# Mutating a minibinder against DivK

An isoleucine near the end of a helix stood out on the target, the polar-differentiation response regulator DivK from Planctomycetia. Flanked by leucines, it offered a 93-residue minibinder a greasy patch beside an exposed strand edge.

Target sequence: MASPPSRSPDAPARNSRVLIVDDNKDLALSLARLLSILGYEVRTEFDGARGIEAAREFQPRAILLDIGLPRIDGYQVARTLRDEGLNMLIIAISGYGQEEDRRRSQQAGMDHHVTKPVDVKTIASLIGDPA

Starting binder: DEDEEDDEEEEERYYYRFNFDEKNKKEIIEDAFESLIKYITSYVKYSGGDKESIEKKLEKLRKEAEEKFKEFAKHDKKTFKKKIKKFLLDFFQ

Backbone model:
């Protein structure tokens, strides 16, 4: 059987790994450090192609995915991961002046959407407590 | 007298795992404070707030965080850890 099982967004506690994919380096790095202090194990990538590779390698519980990525945007990243059968939680994050298209997010396989700037409490509640 | 060094390669792919047991309270405070300041700075850039308002918020944050973290450090490490995490979570409310 080559396909992974159905997604289960309600099993965050076994895996504390979080991947952040956002081309805003200051935002990605500072958020990663804050989440790590809260107990998560965090990796950052700054473009969609590297984000896809990191998702395969790091096998995160959740991905915080900027939808406004250059070249390969967040919708395409999410769709690529889902087409490969990867089940991790995908939280789409839109920037200032961008509006999330909820239909497009669902079709790409994104589980949640939040608008920047996003407080850390909201992010932690969506990911679930670290292990 | 060396020219400026170009050592920015690869630092953009960071892995973060914070180990409270390997750090003392001062290191934890410094890491938490730096991370919060950098995140707030990015937050303000995205919100489009004016620069003067941003600087005032950061100054207030510096003072509030310094006072709170000194208070937290008076507790045992288990309680200190909880208070740091709660402060970070609640700051954005």
């Amino acid at each position: 059987m080559a396909s992974p099982p159905s997604r289960s967004p309600d099993a965050p506690a076994r895996n504390s790994r979080v991947l952040i994919v956002d081309d805003n380096k200051d935002l990605a790095l500072s958020l990663a450090r804050l989440l790590s202090i809260l107990g998560y194990e965090v990796r950052t990538e700054f473009d969609g192609a590297r984000g896809i590779e990191a998702a395969r390698e790091f096998q995160p519980r959740a991905i915080l995915l900027d939808i406004g990525l250059p070249r390969i945007d967040g919708y395409q990243v999410a769709r690529t991961l889902r087409d490969e059968g990867l089940n991790m939680l995908i939280i789409a994050i839109s920037g200032y002046g961008q509006e999330e298209d909820r239909r497009r997010s669902q079709q790409a396989g994104m589980d949640h959407h939040v608008t920047k700037p996003v407080d850390v409490k909201t992010i932690a509640s969506l990911i679930g407590d670290p292990a | 007298d060396e020219d400026e060094e170009d050592d920015e390669e690869e630092e953009e792919r960071y892995y973060y795992r914070f180990n409270f047991d390997e750090k003392n309270k001062k290191e934890i405070i410094e890491d938490a404070f730096e991370s919060l300041i950098k995140y707030i700075t990015s937050y303000v850039k995205y919100s489009g707030g004016d620069k003067e308002s941003i600087e005032k918020k950061l100054e207030k944050l510096r003072k509030e965080a310094e006072e709170k973290f000194k208070e937290f450090a008076k507790h045992d490490k288990k309680t200190f850890k909880k208070k740091i995490k709660k402060f970070l979570l609640d700051f954005f409310q």

All structures and outcomes here came from calculation, and no affinity was measured.

At the start, the binder's loop around Tyr16 ran along the target strand from Glu41 to Thr44. Its second and fourth helices covered the target helix bearing that isoleucine, Ile37, and reached the stretch from Lys116 to Lys121. Each variant was built on the best design so far, the reference, and compared with it. Mutated residues always belong to the binder.

## Phe18Tyr

Phe18, in the loop, lay against target Ser36 and Ile37. Tyrosine came out ahead in the prediction and entered the reference. It kept the same partners, so the contacts left the gain unexplained, though a hydroxyl may suit a partly exposed ring.

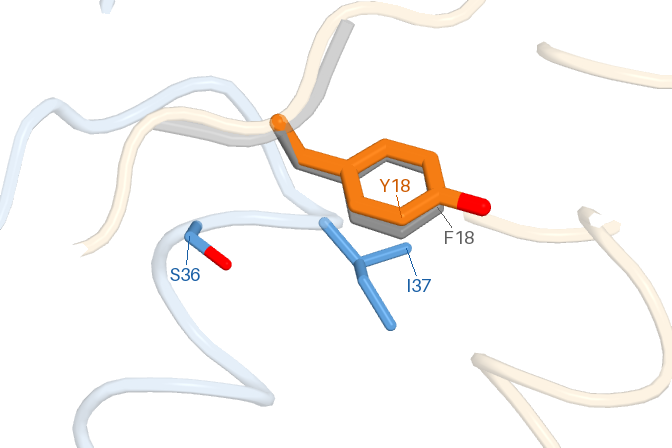
Phe18Tyr beside target Ser36 and Ile37, with the old side chain gray, the new one orange and target residues blue. Throughout, dashed lines are the polar contacts of just the one model drawn; some don't hold up in repeat predictions, and the text doesn't count them.

## Tyr14Arg, Tyr39Phe and Leu88Lys

Tyr14 paired its backbone with target Thr44 and touched Phe46. Tyr39, on the second helix, sat among target Leu27, Ser30, Leu31, Leu34 and Val120, hydrogen-bonding to the Val118 backbone. Leu88, on the fourth, covered target Leu34, Ile37 and Leu38. The calculation strongly disfavored this variant and could not place it reliably. Removing the hydroxyl and putting charge against the greasy patch were both plausible causes.

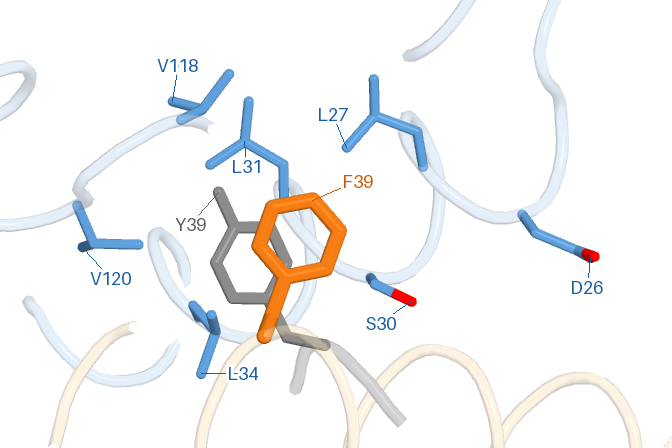
Tyr39Phe with target Leu27, Ser30, Leu31, Leu34, Val118 and Val120.

## Ile84Pro

Ile84, in the fourth helix, only grazed target Ile37. With proline, the modelled interface deteriorated sharply. The new residue made no lasting contact, and binder Tyr39 and Leu88 both left target Leu34. Proline lacks the amide hydrogen a helix needs, so it probably distorted the scaffold.

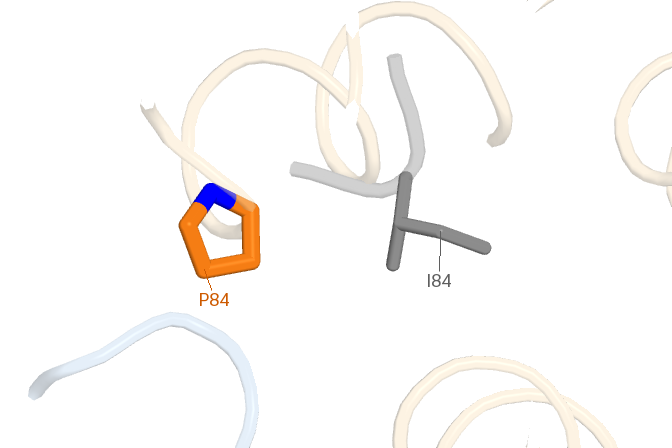
Ile84Pro, with the old binder laid onto the new pose and no target residue near enough to draw.

## Tyr14Leu and Lys38Ala

Tyr14 met target Thr44 and Phe46, while binder Lys38 lay close to the positive charge of target Arg33. The pair was predicted to strengthen binding and was carried forward. Leu14 preserved the old contacts, Ala38 brushed target Ser30, and binder Ser42 gained a hydrogen bond to the target Asp26 backbone. Relief of charge repulsion was a likely contribution, although neither mutation was tested alone.

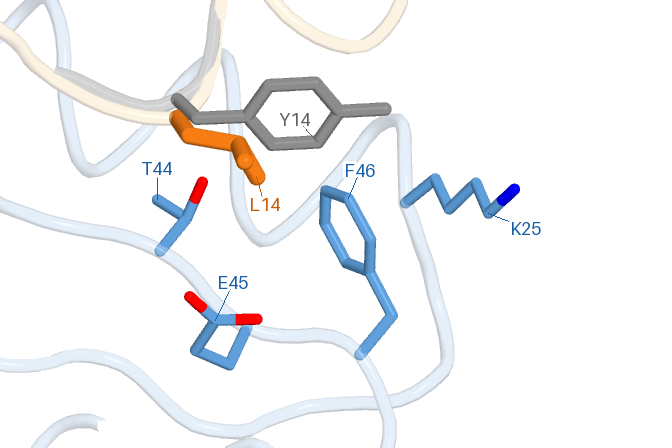
Tyr14Leu near target Lys25, Thr44, Glu45 and Phe46.

## Tyr18Gln and Asp90Leu

Tyr18 rested on target Ser36 and Ile37, and Asp90 formed a salt bridge with target Lys121. This variant fell far behind in the prediction, with no trustworthy arrangement of the complex. It gave up both an aromatic cover and a charge pair, and their costs could not be separated.

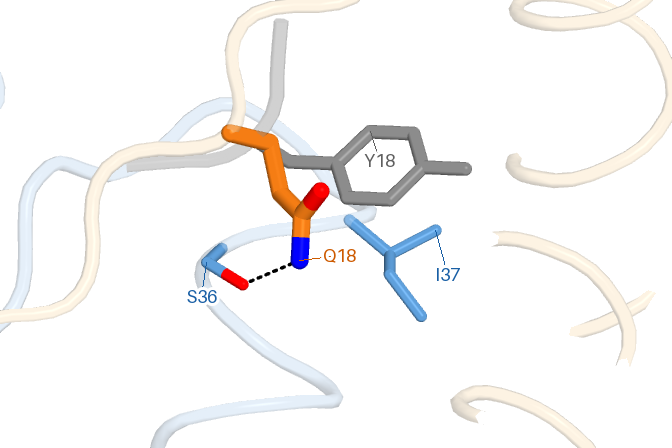
Tyr18Gln beside target Ser36 and Ile37.

## Tyr16Gln and Ser35Trp

Tyr16 lay across target Leu29, Ala32 and Arg33 and paired its backbone with Val42. Binder Ser35 faced target Arg33 and Leu34. The calculation disfavored the combination. Gln16 kept the backbone pairing but lost Leu29. Trp35 reached Ile37, while both it and binder Leu88 were now off Leu34, suggesting that its bulk held the helices away.

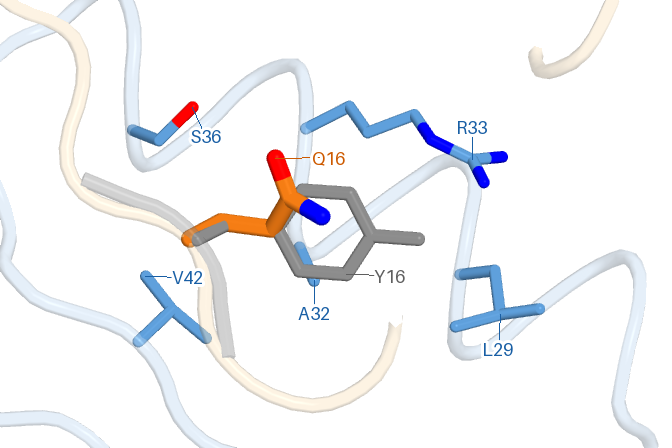
Tyr16Gln among target Leu29, Ala32, Arg33, Ser36 and Val42.

## Arg13Thr and Tyr18Val

Arg13 hydrogen-bonded through its backbone to target Thr44, and Tyr18 covered target Ser36 and Ile37. Predicted binding weakened greatly. Thr13 scarcely reached Thr44. Val18 retained its neighbors and added a backbone hydrogen bond to Ser36, but binder Phe20 lost Ile37, so the loop may have settled less favorably.

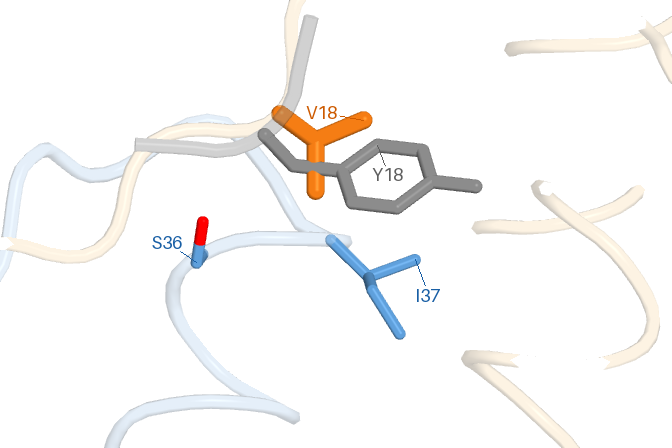
Tyr18Val next to target Ser36 and Ile37.

## Tyr15Val, Tyr46Ile and Leu88Ala

Tyr15 hydrogen-bonded to target Glu41 and touched Phe58, Tyr46 leaned on target Leu27 and Lys116, and Leu88 covered the greasy patch. The smaller residues came out behind in the prediction. Val15 lost the hydrogen bond and Phe58, Ile46 lost Lys116, and Ala88 hardly reached the target leucines. A new salt bridge from binder Arg17 to Glu41 apparently could not offset the thinner packing.

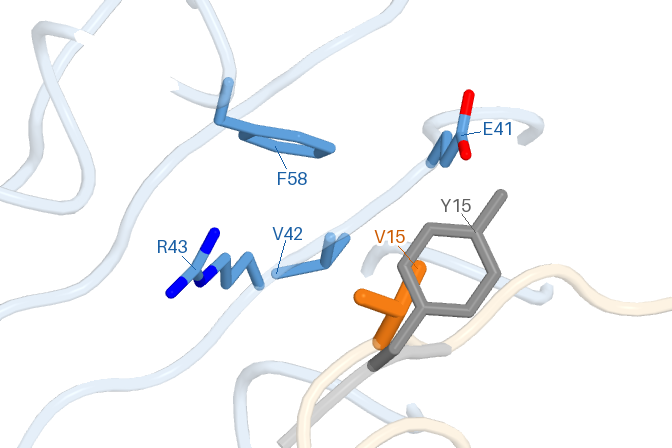
Tyr15Val with target Glu41, Val42, Arg43 and Phe58.

## Ala32Val and Asp90Lys

Binder Ala32 just brushed target Ile37, and Asp90 paired with target Lys121. The modelled interface was about as good as before, and the reference stayed. Val32 packed against Ile37, while Lys90 found no stable partner. Either the effects cancelled or both were small; in this background, the salt bridge was dispensable.

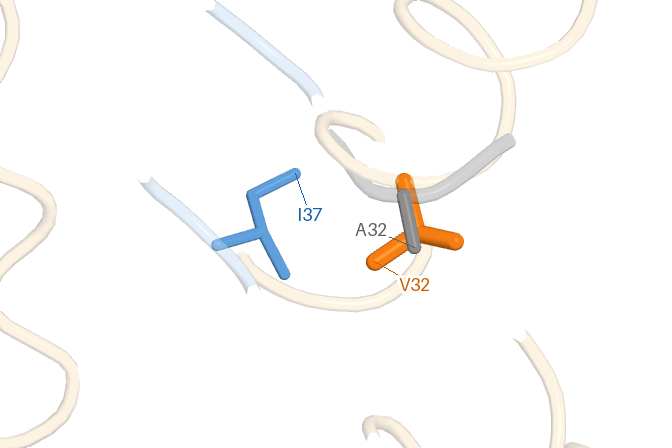
Ala32Val beside target Ile37.

## Ser35Gly, Tyr43Ser and Leu88Ile

Ser35 touched target Arg33 and Leu34, Tyr43 touched target Pro117, and Leu88 spanned target Leu34, Ile37 and Leu38. The calculation favored this variant, which became the reference. Gly35 made only glancing contact, Ser43 still met Pro117, and Ile88 kept Ile37 and Leu38. Binder Leu36 now packed on Leu34. Smaller side chains may have let the second helix reseat, but no single mutation could be credited.

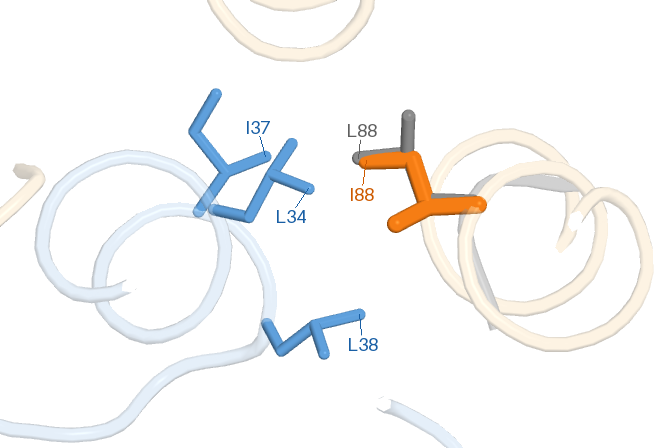
Leu88Ile against target Leu34, Ile37 and Leu38.

## Asp31Glu and Ser42Tyr

Asp31 skimmed target Ile37. Binder Ser42 lay against target Asp26 and Leu27 and hydrogen-bonded to Ser30. Predicted binding was essentially unchanged, and neither mutation was kept. Glu31 remained marginal. Tyr42 kept the packing without the hydrogen bond, and binder Tyr46 lost target Lys116, so the added bulk seemed to buy nothing.

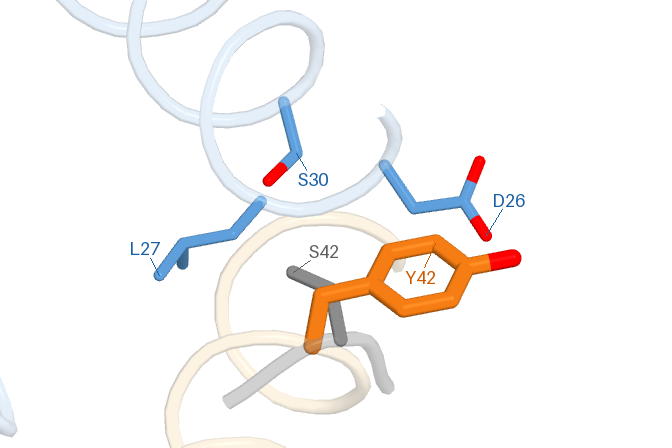
Ser42Tyr near target Asp26, Leu27 and Ser30.

## Ser42His and Leu89Gln

Ser42 again started from target Asp26, Leu27 and Ser30, while Leu89 touched target Leu38, Val120 and Lys121. The variant came out level in the prediction and was set aside. His42 lost the hydrogen bond, Gln89 lost Val120, and binder Tyr46 picked up target Gly95. Both mutated positions probably lay near the rim, where polar groups can stay hydrated.

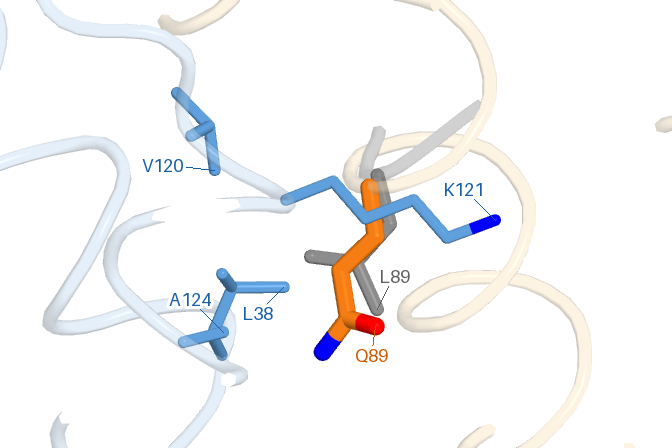
Leu89Gln with target Leu38, Val120, Lys121 and Ala124.

## Arg13Val and Ala38Pro

Arg13 made its backbone bond to target Thr44, and Ala38 lightly touched target Ser30. The modelled interface deteriorated badly. Val13 had no persistent contact. Pro38 pressed on Ser30, and neighboring binder Tyr39 lost target Leu27, Ser30 and the Val118 hydrogen bond. A proline kink could explain that, though the earlier variant replacing Arg13 had also fared poorly.

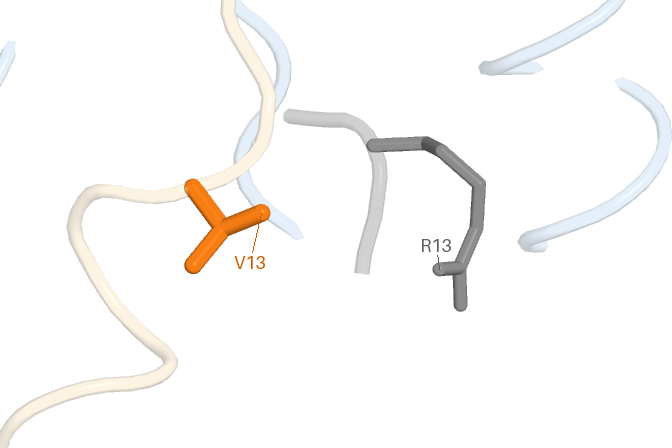
Arg13Val, with the old binder superposed on the new pose and no target residue close enough to show.

## Tyr16Glu, Leu36Asn and Ile84Asn

Tyr16 covered target Leu29, Ala32 and Arg33, Leu36 touched target Leu34, and Ile84 sat at the edge of target Ile37. These mutations were heavily disfavored by the calculation, which found no dependable binding mode. Polar replacements likely stripped away hydrophobic packing, and the asparagines may also have destabilized the binder's helices.

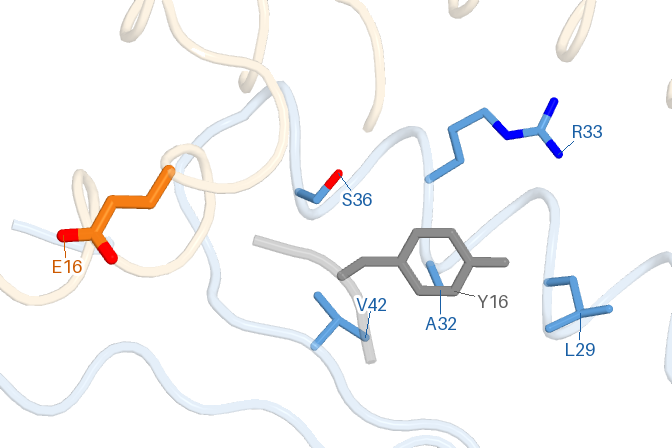
Tyr16Glu laid onto the earlier design's pose, with target Leu29, Ala32, Arg33, Ser36 and Val42.

## Ala32Leu, Tyr39Val and Lys85Glu

Ala32 grazed target Ile37, Tyr39 filled the hollow between target Leu27, Leu34 and Val120, and Lys85 rested on target Leu38. The trio was predicted to weaken binding severely. Leu32 packed on Ile37 and Glu85 stayed on Leu38, but Val39 retained only Ser30 and Leu34. The emptied hollow and missing Val118 hydrogen bond were the clearest suspects, though the other mutations may have contributed.

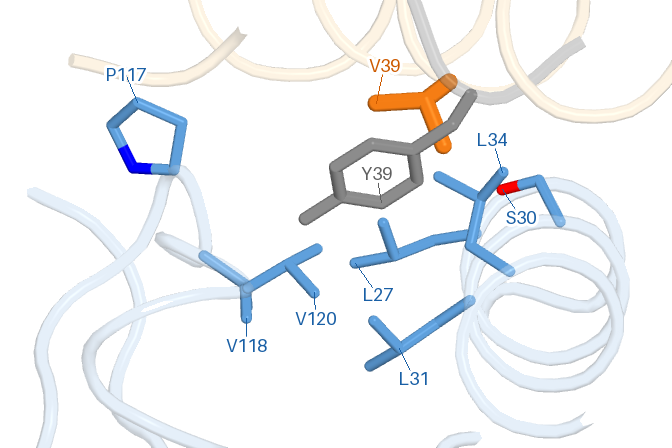
Tyr39Val among target Leu27, Ser30, Leu31, Leu34, Pro117, Val118 and Val120.

## Phe20Met and Ala32Val

Phe20 packed against target Ile37, which Ala32 only just reached. The modelled interface improved, and both mutations were retained. Met20 eased away from Ile37 while Val32 took up contact with it. Val32 had brought no net gain alongside Asp90Lys, so its value may have depended on the accompanying residues.

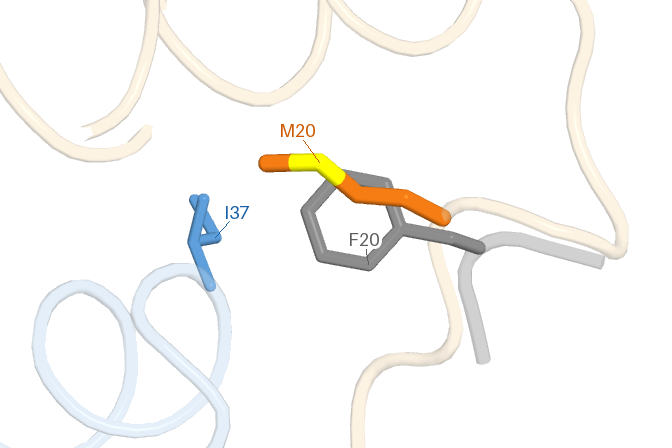
Phe20Met beside target Ile37.

## Tyr39Ser

Tyr39 contacted target Leu27, Ser30, Leu31, Leu34 and Val120 and hydrogen-bonded to the Val118 backbone. Serine came out behind in the prediction. It only skimmed Ser30 and Leu34, and binder Ser42 lost target Leu27; binder Tyr46 gained a hydrogen bond to target Asn24. This lone mutation supported the inference that position 39 needed a side chain long enough to fill the hollow.

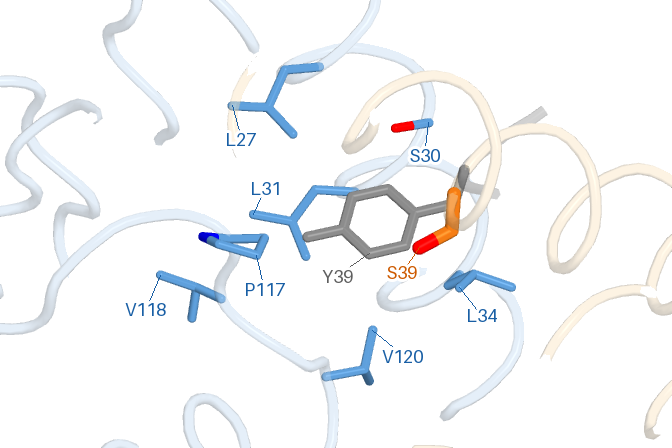
Tyr39Ser with target Leu27, Ser30, Leu31, Leu34, Pro117, Val118 and Val120.

## What the predictions favored on DivK

The best design was the Phe20Met and Ala32Val variant, which also carried Tyr14Leu, Phe18Tyr, Ser35Gly, Lys38Ala, Tyr43Ser and Leu88Ile. It came out far ahead of the start in the prediction, with a confidently modelled interface.

Final binder: DEDEEDDEEEEERLYYRYNMDEKNKKEIIEDVFEGLIAYITSSVKYSGGDKESIEKKLEKLRKEAEEKFKEFAKHDKKTFKKKIKKFILDFFQ

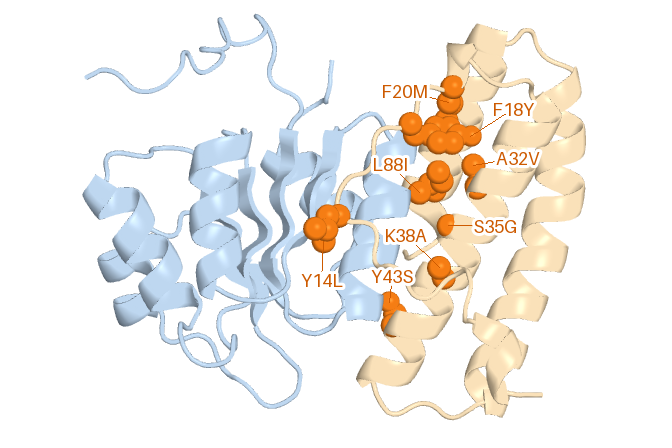
The final complex, with the target pale blue, the binder pale orange and side chains that differ from the start as orange spheres.

The predictions favored a tyrosine at binder position 39, filling the hollow beside target Leu27, Leu31 and Leu34 and bonding to the Val118 backbone. They also favored a hydrophobic cover over target Leu34, Ile37 and Leu38, supplied by binder Val32, Leu36, Ile88 and Phe92, with Tyr18 on Ile37. Along the target strand, the best design kept backbone pairing to Val42 and Thr44 and held on to binder Arg13, Tyr15 and Tyr16, while binder Tyr46 covered target Leu27 and Lys116. Most of these preferences rested on combined mutations.

Small residues at binder positions 35, 38 and 43 suited the models, and positions 31, 42, 89 and 90 tolerated some change. The calculations argued against proline in either contacting helix, polar or charged groups at the center of the greasy patch, a positive charge next to target Arg33, and shrinking the aromatic side chains at binder positions 16, 18 and 39.